Tuning a nanobody against a PqqD family protein

The target is a PqqD family protein, or possibly one domain of it, from an unclassified member of the Acidobacteriota.

Target sequence: MNVEFPLFVFEKDDRSMLLIERPDRLLYHLETIDIENDEYLFWDSTGAGVSVSVARDAIDQITRCNQSMSLSDAFKAYVQSLGLGVSVDGPPIEVWRRIQSRIPKRKPLWRRLFGR

Starting nanobody: DVQLVESGGGLVQAGGSLRVSCAASGRTDSIRLMGWFRQAPGKEREFVAAIRWYSGITYYADSVKGRFTISRDSAKNTVYLQMNSLKPEDTAVYYCAARVKYYDYYEGERVAENYWGQGTQVTVSS

Predicted complex (target, then binder):
Amino acid sequence: MNVEFPLFVFEKDDRSMLLIERPDRLLYHLETIDIENDEYLFWDSTGAGVSVSVARDAIDQITRCNQSMSLSDAFKAYVQSLGLGVSVDGPPIEVWRRIQSRIPKRKPLWRRLFGR
Amino acid sequence: DVQLVESGGGLVQAGGSLRVSCAASGRTDSIRLMGWFRQAPGKEREFVAAIRWYSGITYYADSVKGRFTISRDSAKNTVYLQMNSLKPEDTAVYYCAARVKYYDYYEGERVAENYWGQGTQVTVSS
Repeated sequence: MNVEFPLFVFEKDDRSMLLIERPDRLLYHLETIDIENDEYLFWDSTGAGVSVSVARDAIDQITRCNQSMSLSDAFKAYVQSLGLGVSVDGPPIEVWRRIQSRIPKRKPLWRRLFGR
Repeated sequence: DVQLVESGGGLVQAGGSLRVSCAASGRTDSIRLMGWFRQAPGKEREFVAAIRWYSGITYYADSVKGRFTISRDSAKNTVYLQMNSLKPEDTAVYYCAARVKYYDYYEGERVAENYWGQGTQVTVSS
């Protein structure tokens, strides 16, 4: 079964999420060492769990897997961390867009890279 | 803790080139991203360039694309900014920055923090 982009990514430590449109954007947003340290959970556009592996500081494999947490539960944790009262029902991309519509204007690249 | 020390700043004529360096020391295995910001007199600090420490992917402000190149030497824990085709408006104090991630055993949580150098002056004369 082929993984279907975009991917939804959940950061375990701060319960934040991001969407990654294409495979070549994975390392634009994520560090290889943090992937190796199991700091993220991934799902594809259908809501299926995804495993991402790293070799030689590059993405190795992107495959479907059984995840410990459902995408719906990840969305719930995310909206809760933002203090939002947003329904997480529906197709993953529609839920994502609904959440993003409640978040303030997009931050400059450097704020996303260096936090805040 | 991570300490950052910039070097290589100076005076250069417009159209010239200059290379600044930033050496990191301390818990350097916690570094995820290093970069450069600059601040001209009377202006807000602005982003210049960054490099992801492990993957090597780079980022540039639009004002410097094609003229500046960020690179790293991981063996020396050092990041470089090669500045070509310099303009008077590039005159600023250039600050090195590092984004660090580590586990805080006392708080029982992962922490992400930024560290800054003291800056190095770059002056571009017309």

The site combines an acidic patch (E31, D34, E39), a loop carrying L27 and Y28, and a hydrophobic helical stretch (L109, W110, L113, F114). Numbering runs sequentially along each chain, without an antibody scheme.

All structures and outcomes here are computed, not measured, with each effect coming from a comparison of predicted interfaces. Every trial mutates the nanobody, starting from the best design so far, and is judged against that design.

1. Is A50→T a predicted upgrade? A50, in CDR2, only grazes the target's L113 and F114. Result: No, a downgrade. The model cannot place this variant confidently. A branched side chain may be too much for the space beside those hydrophobic residues, and alanine stays.

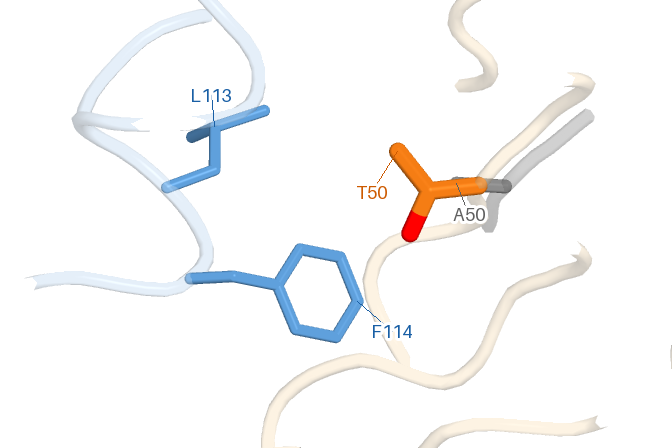
A50→T near target L113 and F114, with the old side chain gray, the new one orange and target residues blue. Each close-up shows one of several predicted models, with close polar atoms joined by dashes; the text counts only contacts that most of the models share.

2. Is A50→Y expected to enhance or reduce affinity? This time an aromatic ring replaces the methyl group beside target L113 and F114. Result: Expected to reduce it. The pose is again uncertain. With both larger residues losing to alanine, crowding is a plausible explanation.

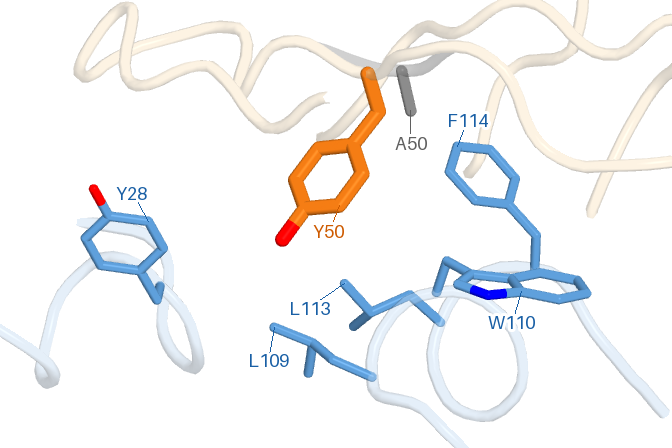
A50→Y with target Y28, L109, W110, L113 and F114.

3. Does the Y54→R variant hold the target more tightly in the model? Y54, in CDR2, rests against target I33. Result: Seemingly yes. R54 forms a salt bridge with target D57, and the binder's R110 gains a hydrogen bond to the backbone of target N37. A long, positive side chain probably suits this acidic neighborhood. This becomes the best design so far.

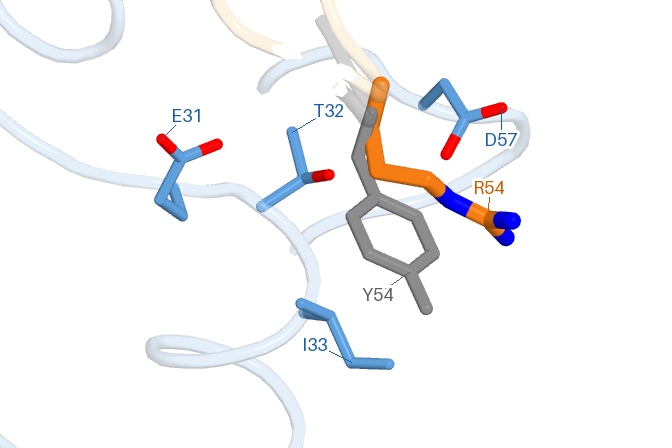
Y54→R with target E31, T32, I33 and D57.

4. Is R110→I a predicted upgrade? R110, in CDR3, lies against target D13 and E39, pairs with E39's charge and hydrogen-bonds to the N37 backbone. Result: No, a downgrade. Isoleucine only brushes D13 and E39, apparently giving up the polar contacts for little in return. Arginine is retained.

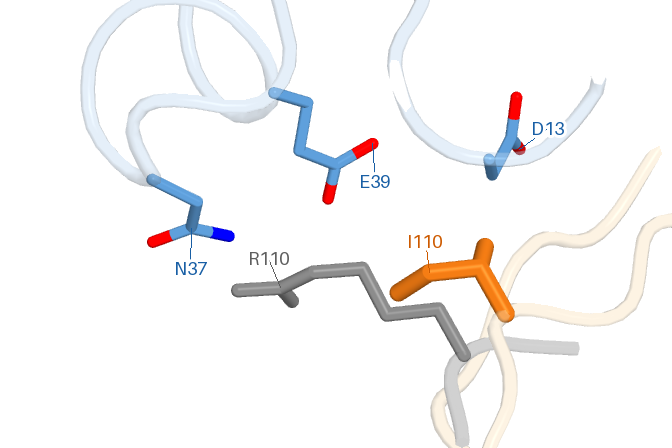
R110→I with target D13, N37 and E39.

5. Are R52→H and A97→T together expected to enhance or reduce affinity? R52, in CDR2, hydrogen-bonds to the backbone of target Y28 and H29 and forms a salt bridge with E31. A97, in CDR3, touches target F114. Result: Expected to reduce it sharply. No reliable pose emerges, and the pair is dropped. Losing arginine's contacts may matter, but the two effects cannot be separated.

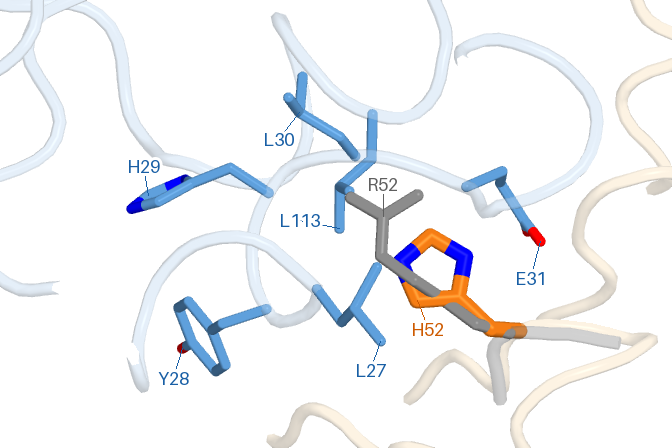
R52→H with target L27, Y28, H29, L30, E31 and L113.

6. Does the variant with D29→F, L33→T and R110→K hold on more tightly in the model? In CDR1, D29 has no lasting target contact, while L33 sits against target L113 and F114. R110 engages target D13, N37 and E39. Result: Seemingly not; its grip loosens. F29 finds no steady partner, T33 keeps only F114, and K110 keeps only D13. The binder's K101 also stops packing against target D34. Any of these losses could contribute, and the mutations are discarded.

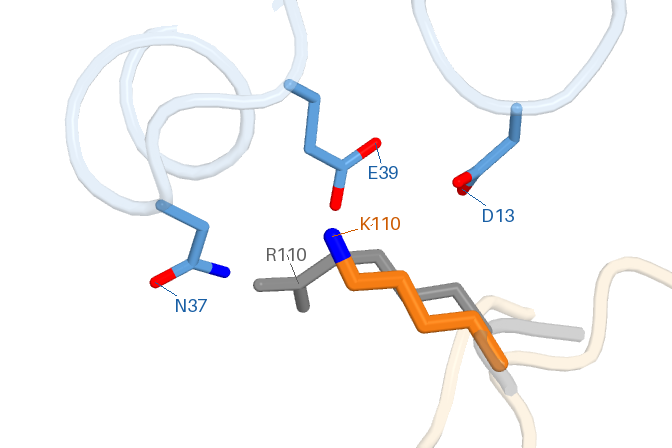
R110→K with target D13, N37 and E39.

7. Is the combination R52→S, K101→Y and N114→Y a predicted upgrade? R52 holds the target's Y28–E31 stretch. In CDR3, K101 forms salt bridges with target E11, D34 and E39, and N114 touches target F114 and hydrogen-bonds to its backbone. Result: No, a large downgrade, with no trustworthy pose. Removing two positive charges that face acidic residues could be costly, though no single mutation can be blamed. None is kept.

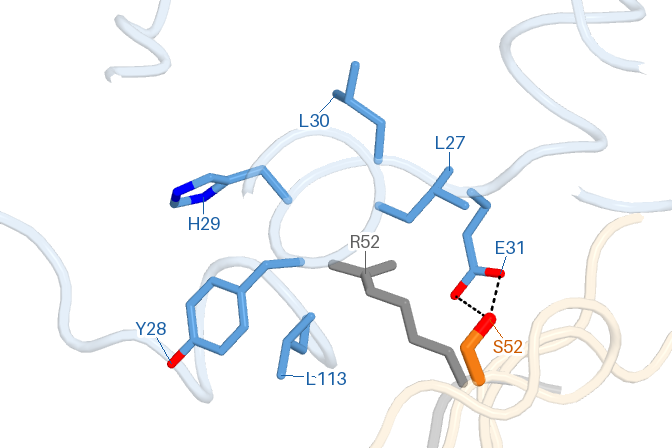
R52→S with target L27, Y28, H29, L30, E31 and L113.

8. Are R32→P and R52→Y expected to enhance or reduce affinity? R32, in CDR1, lies against target E31, I33 and D34, forming a salt bridge with D34. R52 bridges to target E31 and bonds to the nearby backbone. Result: Expected to reduce it greatly. The model settles on no convincing arrangement. Neither replacement can form a salt bridge, and proline may also distort CDR1. Both arginines stay.

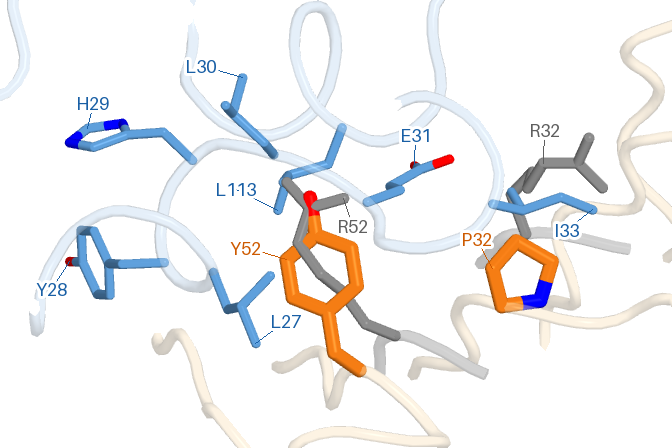
R32→P and R52→Y with target L27, Y28, H29, L30, E31, I33 and L113.

9. Does the R32→Q variant hold on more tightly in the model? Here a neutral, polar residue replaces the arginine paired with target D34. Result: Seemingly not; its grip loosens. Q32 still touches target E31 and I33 but loses D34, and the binder's K101 loses its bridges to target E11 and E39. Although R54 picks up target I33 and E36, the lost charge pairs probably weigh more. R32 remains.

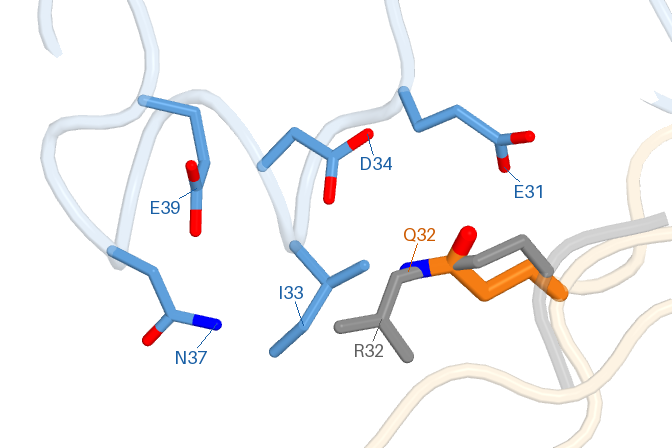
R32→Q with target E31, I33, D34, N37 and E39.

10. Is the combination R52→H, Y59→V and R110→I a predicted upgrade? R52 engages target Y28, H29 and E31, and R110 engages D13, N37 and E39. Y59, in CDR2, touches target Y28, L109 and L113 and hydrogen-bonds to the Y28 backbone. Result: Yes, an upgrade, and all three carry forward. H52 hydrogen-bonds to target E31 and the L27 and Y28 backbone, V59 keeps Y28 and L109, and I110 now rests on I33 and N37.

Elsewhere, the binder's R99 gains a bond to the target's L113 backbone, K101 reaches I33 and Y103 reaches N37, while R32 lets go of E31 and D34. R110→I loses alone, and R52→H loses alongside A97→T, so the gain seems to depend on the combination, perhaps through a shift in how the binder sits.

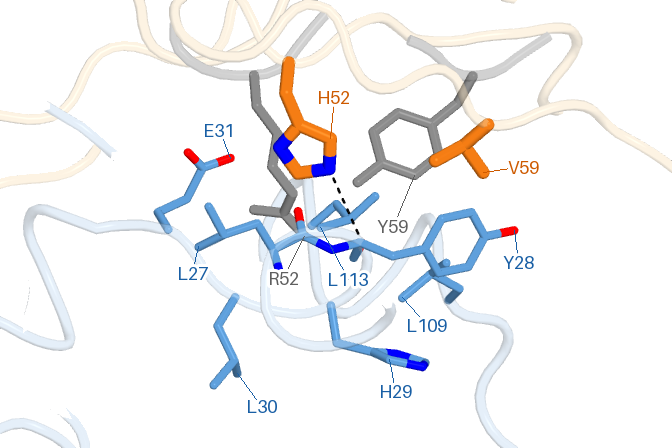
R52→H and Y59→V with target L27, Y28, H29, L30, E31, L109 and L113.

11. Are I57→Y, Y102→I and N114→Y expected to enhance or reduce affinity? I57, in CDR2, nestles against target L27 and Y28. Y102, in CDR3, skims target I33, and N114 bonds to the target's F114 backbone. Result: Expected to reduce it sharply. The placement is uncertain, and the set is dropped. The new rings may fit poorly. N114→Y also features in trial 7, but is never tested alone.

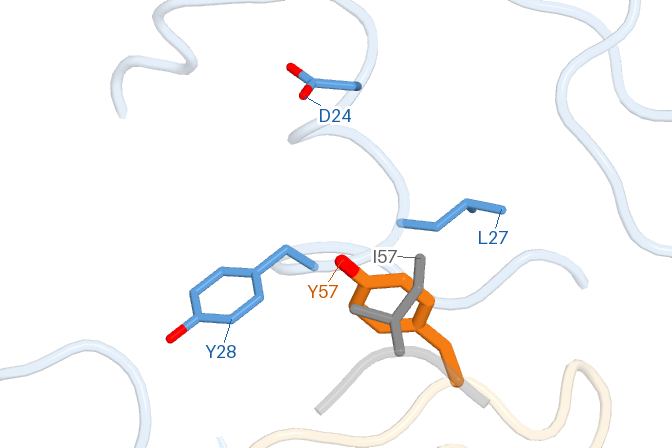
I57→Y with target D24, L27 and Y28.

12. Does the variant with A97→T and V100→T hold on more tightly in the model? A97 touches target F114, while V100, also in CDR3, makes no consistent target contact. Result: Seemingly yes, making this the best design so far. T97 still touches F114, T100 stays off the target, and the binder's framework residue F47 now meets F114 too. Snugger packing around that ring may explain the gain, though neither mutation can take sole credit.

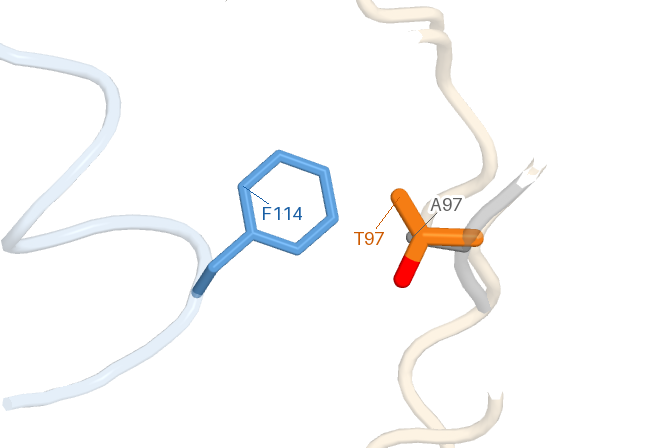
A97→T beside target F114.

13. Is L33→Y with T58→L a predicted upgrade? L33 contacts target L113 and F114, and T58, in CDR2, has only a glancing contact with target Y28. Result: No, a large downgrade, without a dependable pose. Tyrosine may be too bulky here, although T58→L could also be responsible. Neither is kept.

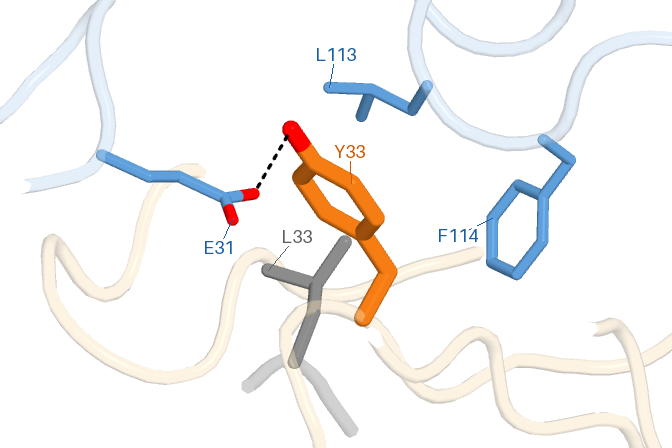
L33→Y with target E31, L113 and F114.

14. Are L33→T, H52→K and I110→K expected to enhance or reduce affinity? L33 sits on target L113 and F114, H52 bonds to L27, Y28 and E31, and I110 leans on I33 and N37. Result: Expected to reduce it greatly, so the set is dropped. T33 keeps both partners, K52 adds a salt bridge to target E31 and a bond to the L30 backbone, and K110 moves to D13 and E39.

Other salt bridges return too, but binder V59 loses target Y28, R99 loses its L113 bond and K101 loses I33. The contacts do not fully explain so large a drop, but extra charge pairs evidently guarantee nothing.

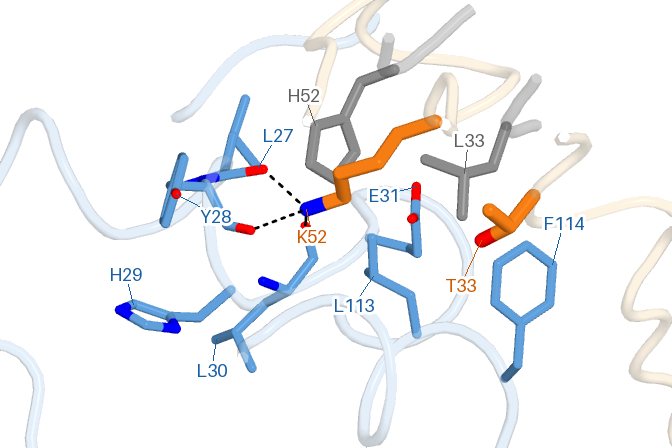
H52→K and L33→T with target L27, Y28, H29, L30, E31, L113 and F114.

15. Does the L33→A variant hold on more tightly in the model? This trims the leucine facing target L113 and F114 to a methyl group. Result: Seemingly not; its grip loosens greatly, and the pose is in doubt. Leucine stays. Since variants with threonine or tyrosine here also lose, its size and hydrophobicity together probably make the fit.

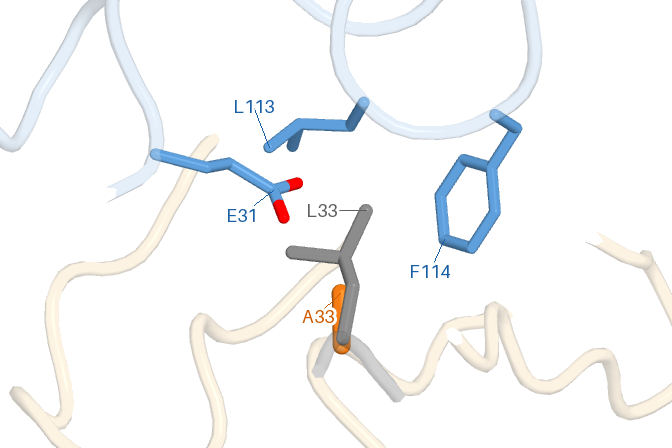
L33→A with target E31, L113 and F114.

16. Is N114→G a predicted upgrade? The binder's N114 hydrogen-bonds to the backbone of target F114. Result: No, a large downgrade. Glycine makes no steady contact, and binder R99 loses its bonds to the target's L113 and F114 backbone. Binder R32 regains target E31 and D34, apparently without compensating. Asparagine may help hold CDR3 in position, and it stays.

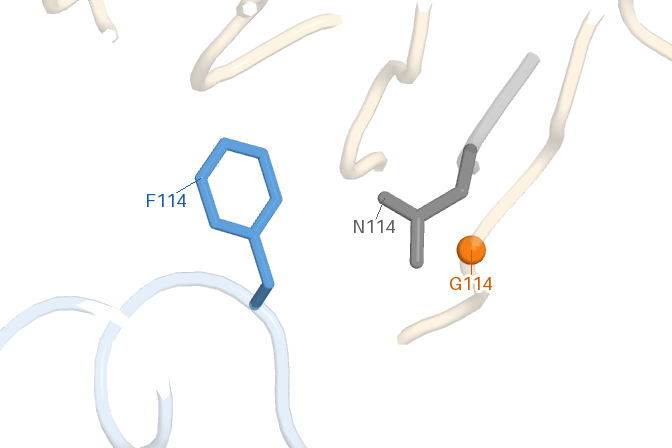
N114→G beside target F114.

The best design overall comes from trial 12 and carries R52→H, Y54→R, Y59→V, A97→T, V100→T and R110→I. It is predicted to be far better than the start, with a confidently modelled interface.

Final sequence: DVQLVESGGGLVQAGGSLRVSCAASGRTDSIRLMGWFRQAPGKEREFVAAIHWRSGITVYADSVKGRFTISRDSAKNTVYLQMNSLKPEDTAVYYCTARTKYYDYYEGEIVAENYWGQGTQVTVSS

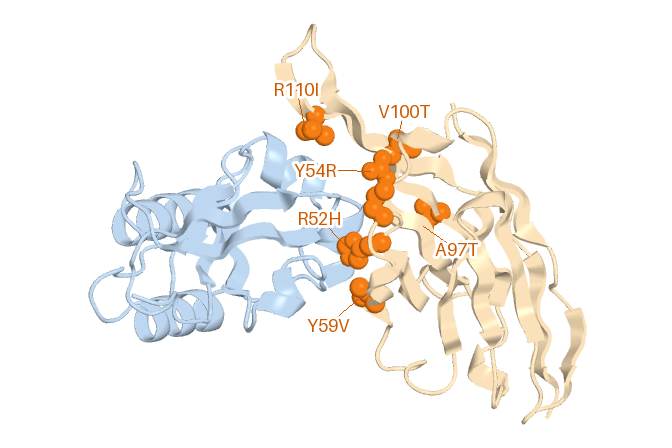
The final complex, with the target pale blue, the binder pale orange and side chains that differ from the start as orange spheres.

What does this target want? The predictions favor a close-fitting cradle for its L113 and F114. The binder supplies leucine at 33, aromatic F37 and F47 (which also meet target W110), and small residues at 50 and 97, while R99 and N114 hydrogen-bond to the target backbone.

At the acidic patch, they favor positive side chains at binder positions 32, 54 and 101, with the two arginines reaching target D57 and the lysine reaching D34. Binder H52 offers hydrogen bonds to the target's L27–E31 loop, with hydrophobic I57 and V59 alongside, and I110 covers target I33 and N37. H52, V59 and I110 are supported only as a set.

The predictions argue against enlarging binder position 50, replacing L33, neutralizing R32, removing N114's side chain, or adding salt bridges at the expense of packing and backbone hydrogen bonds.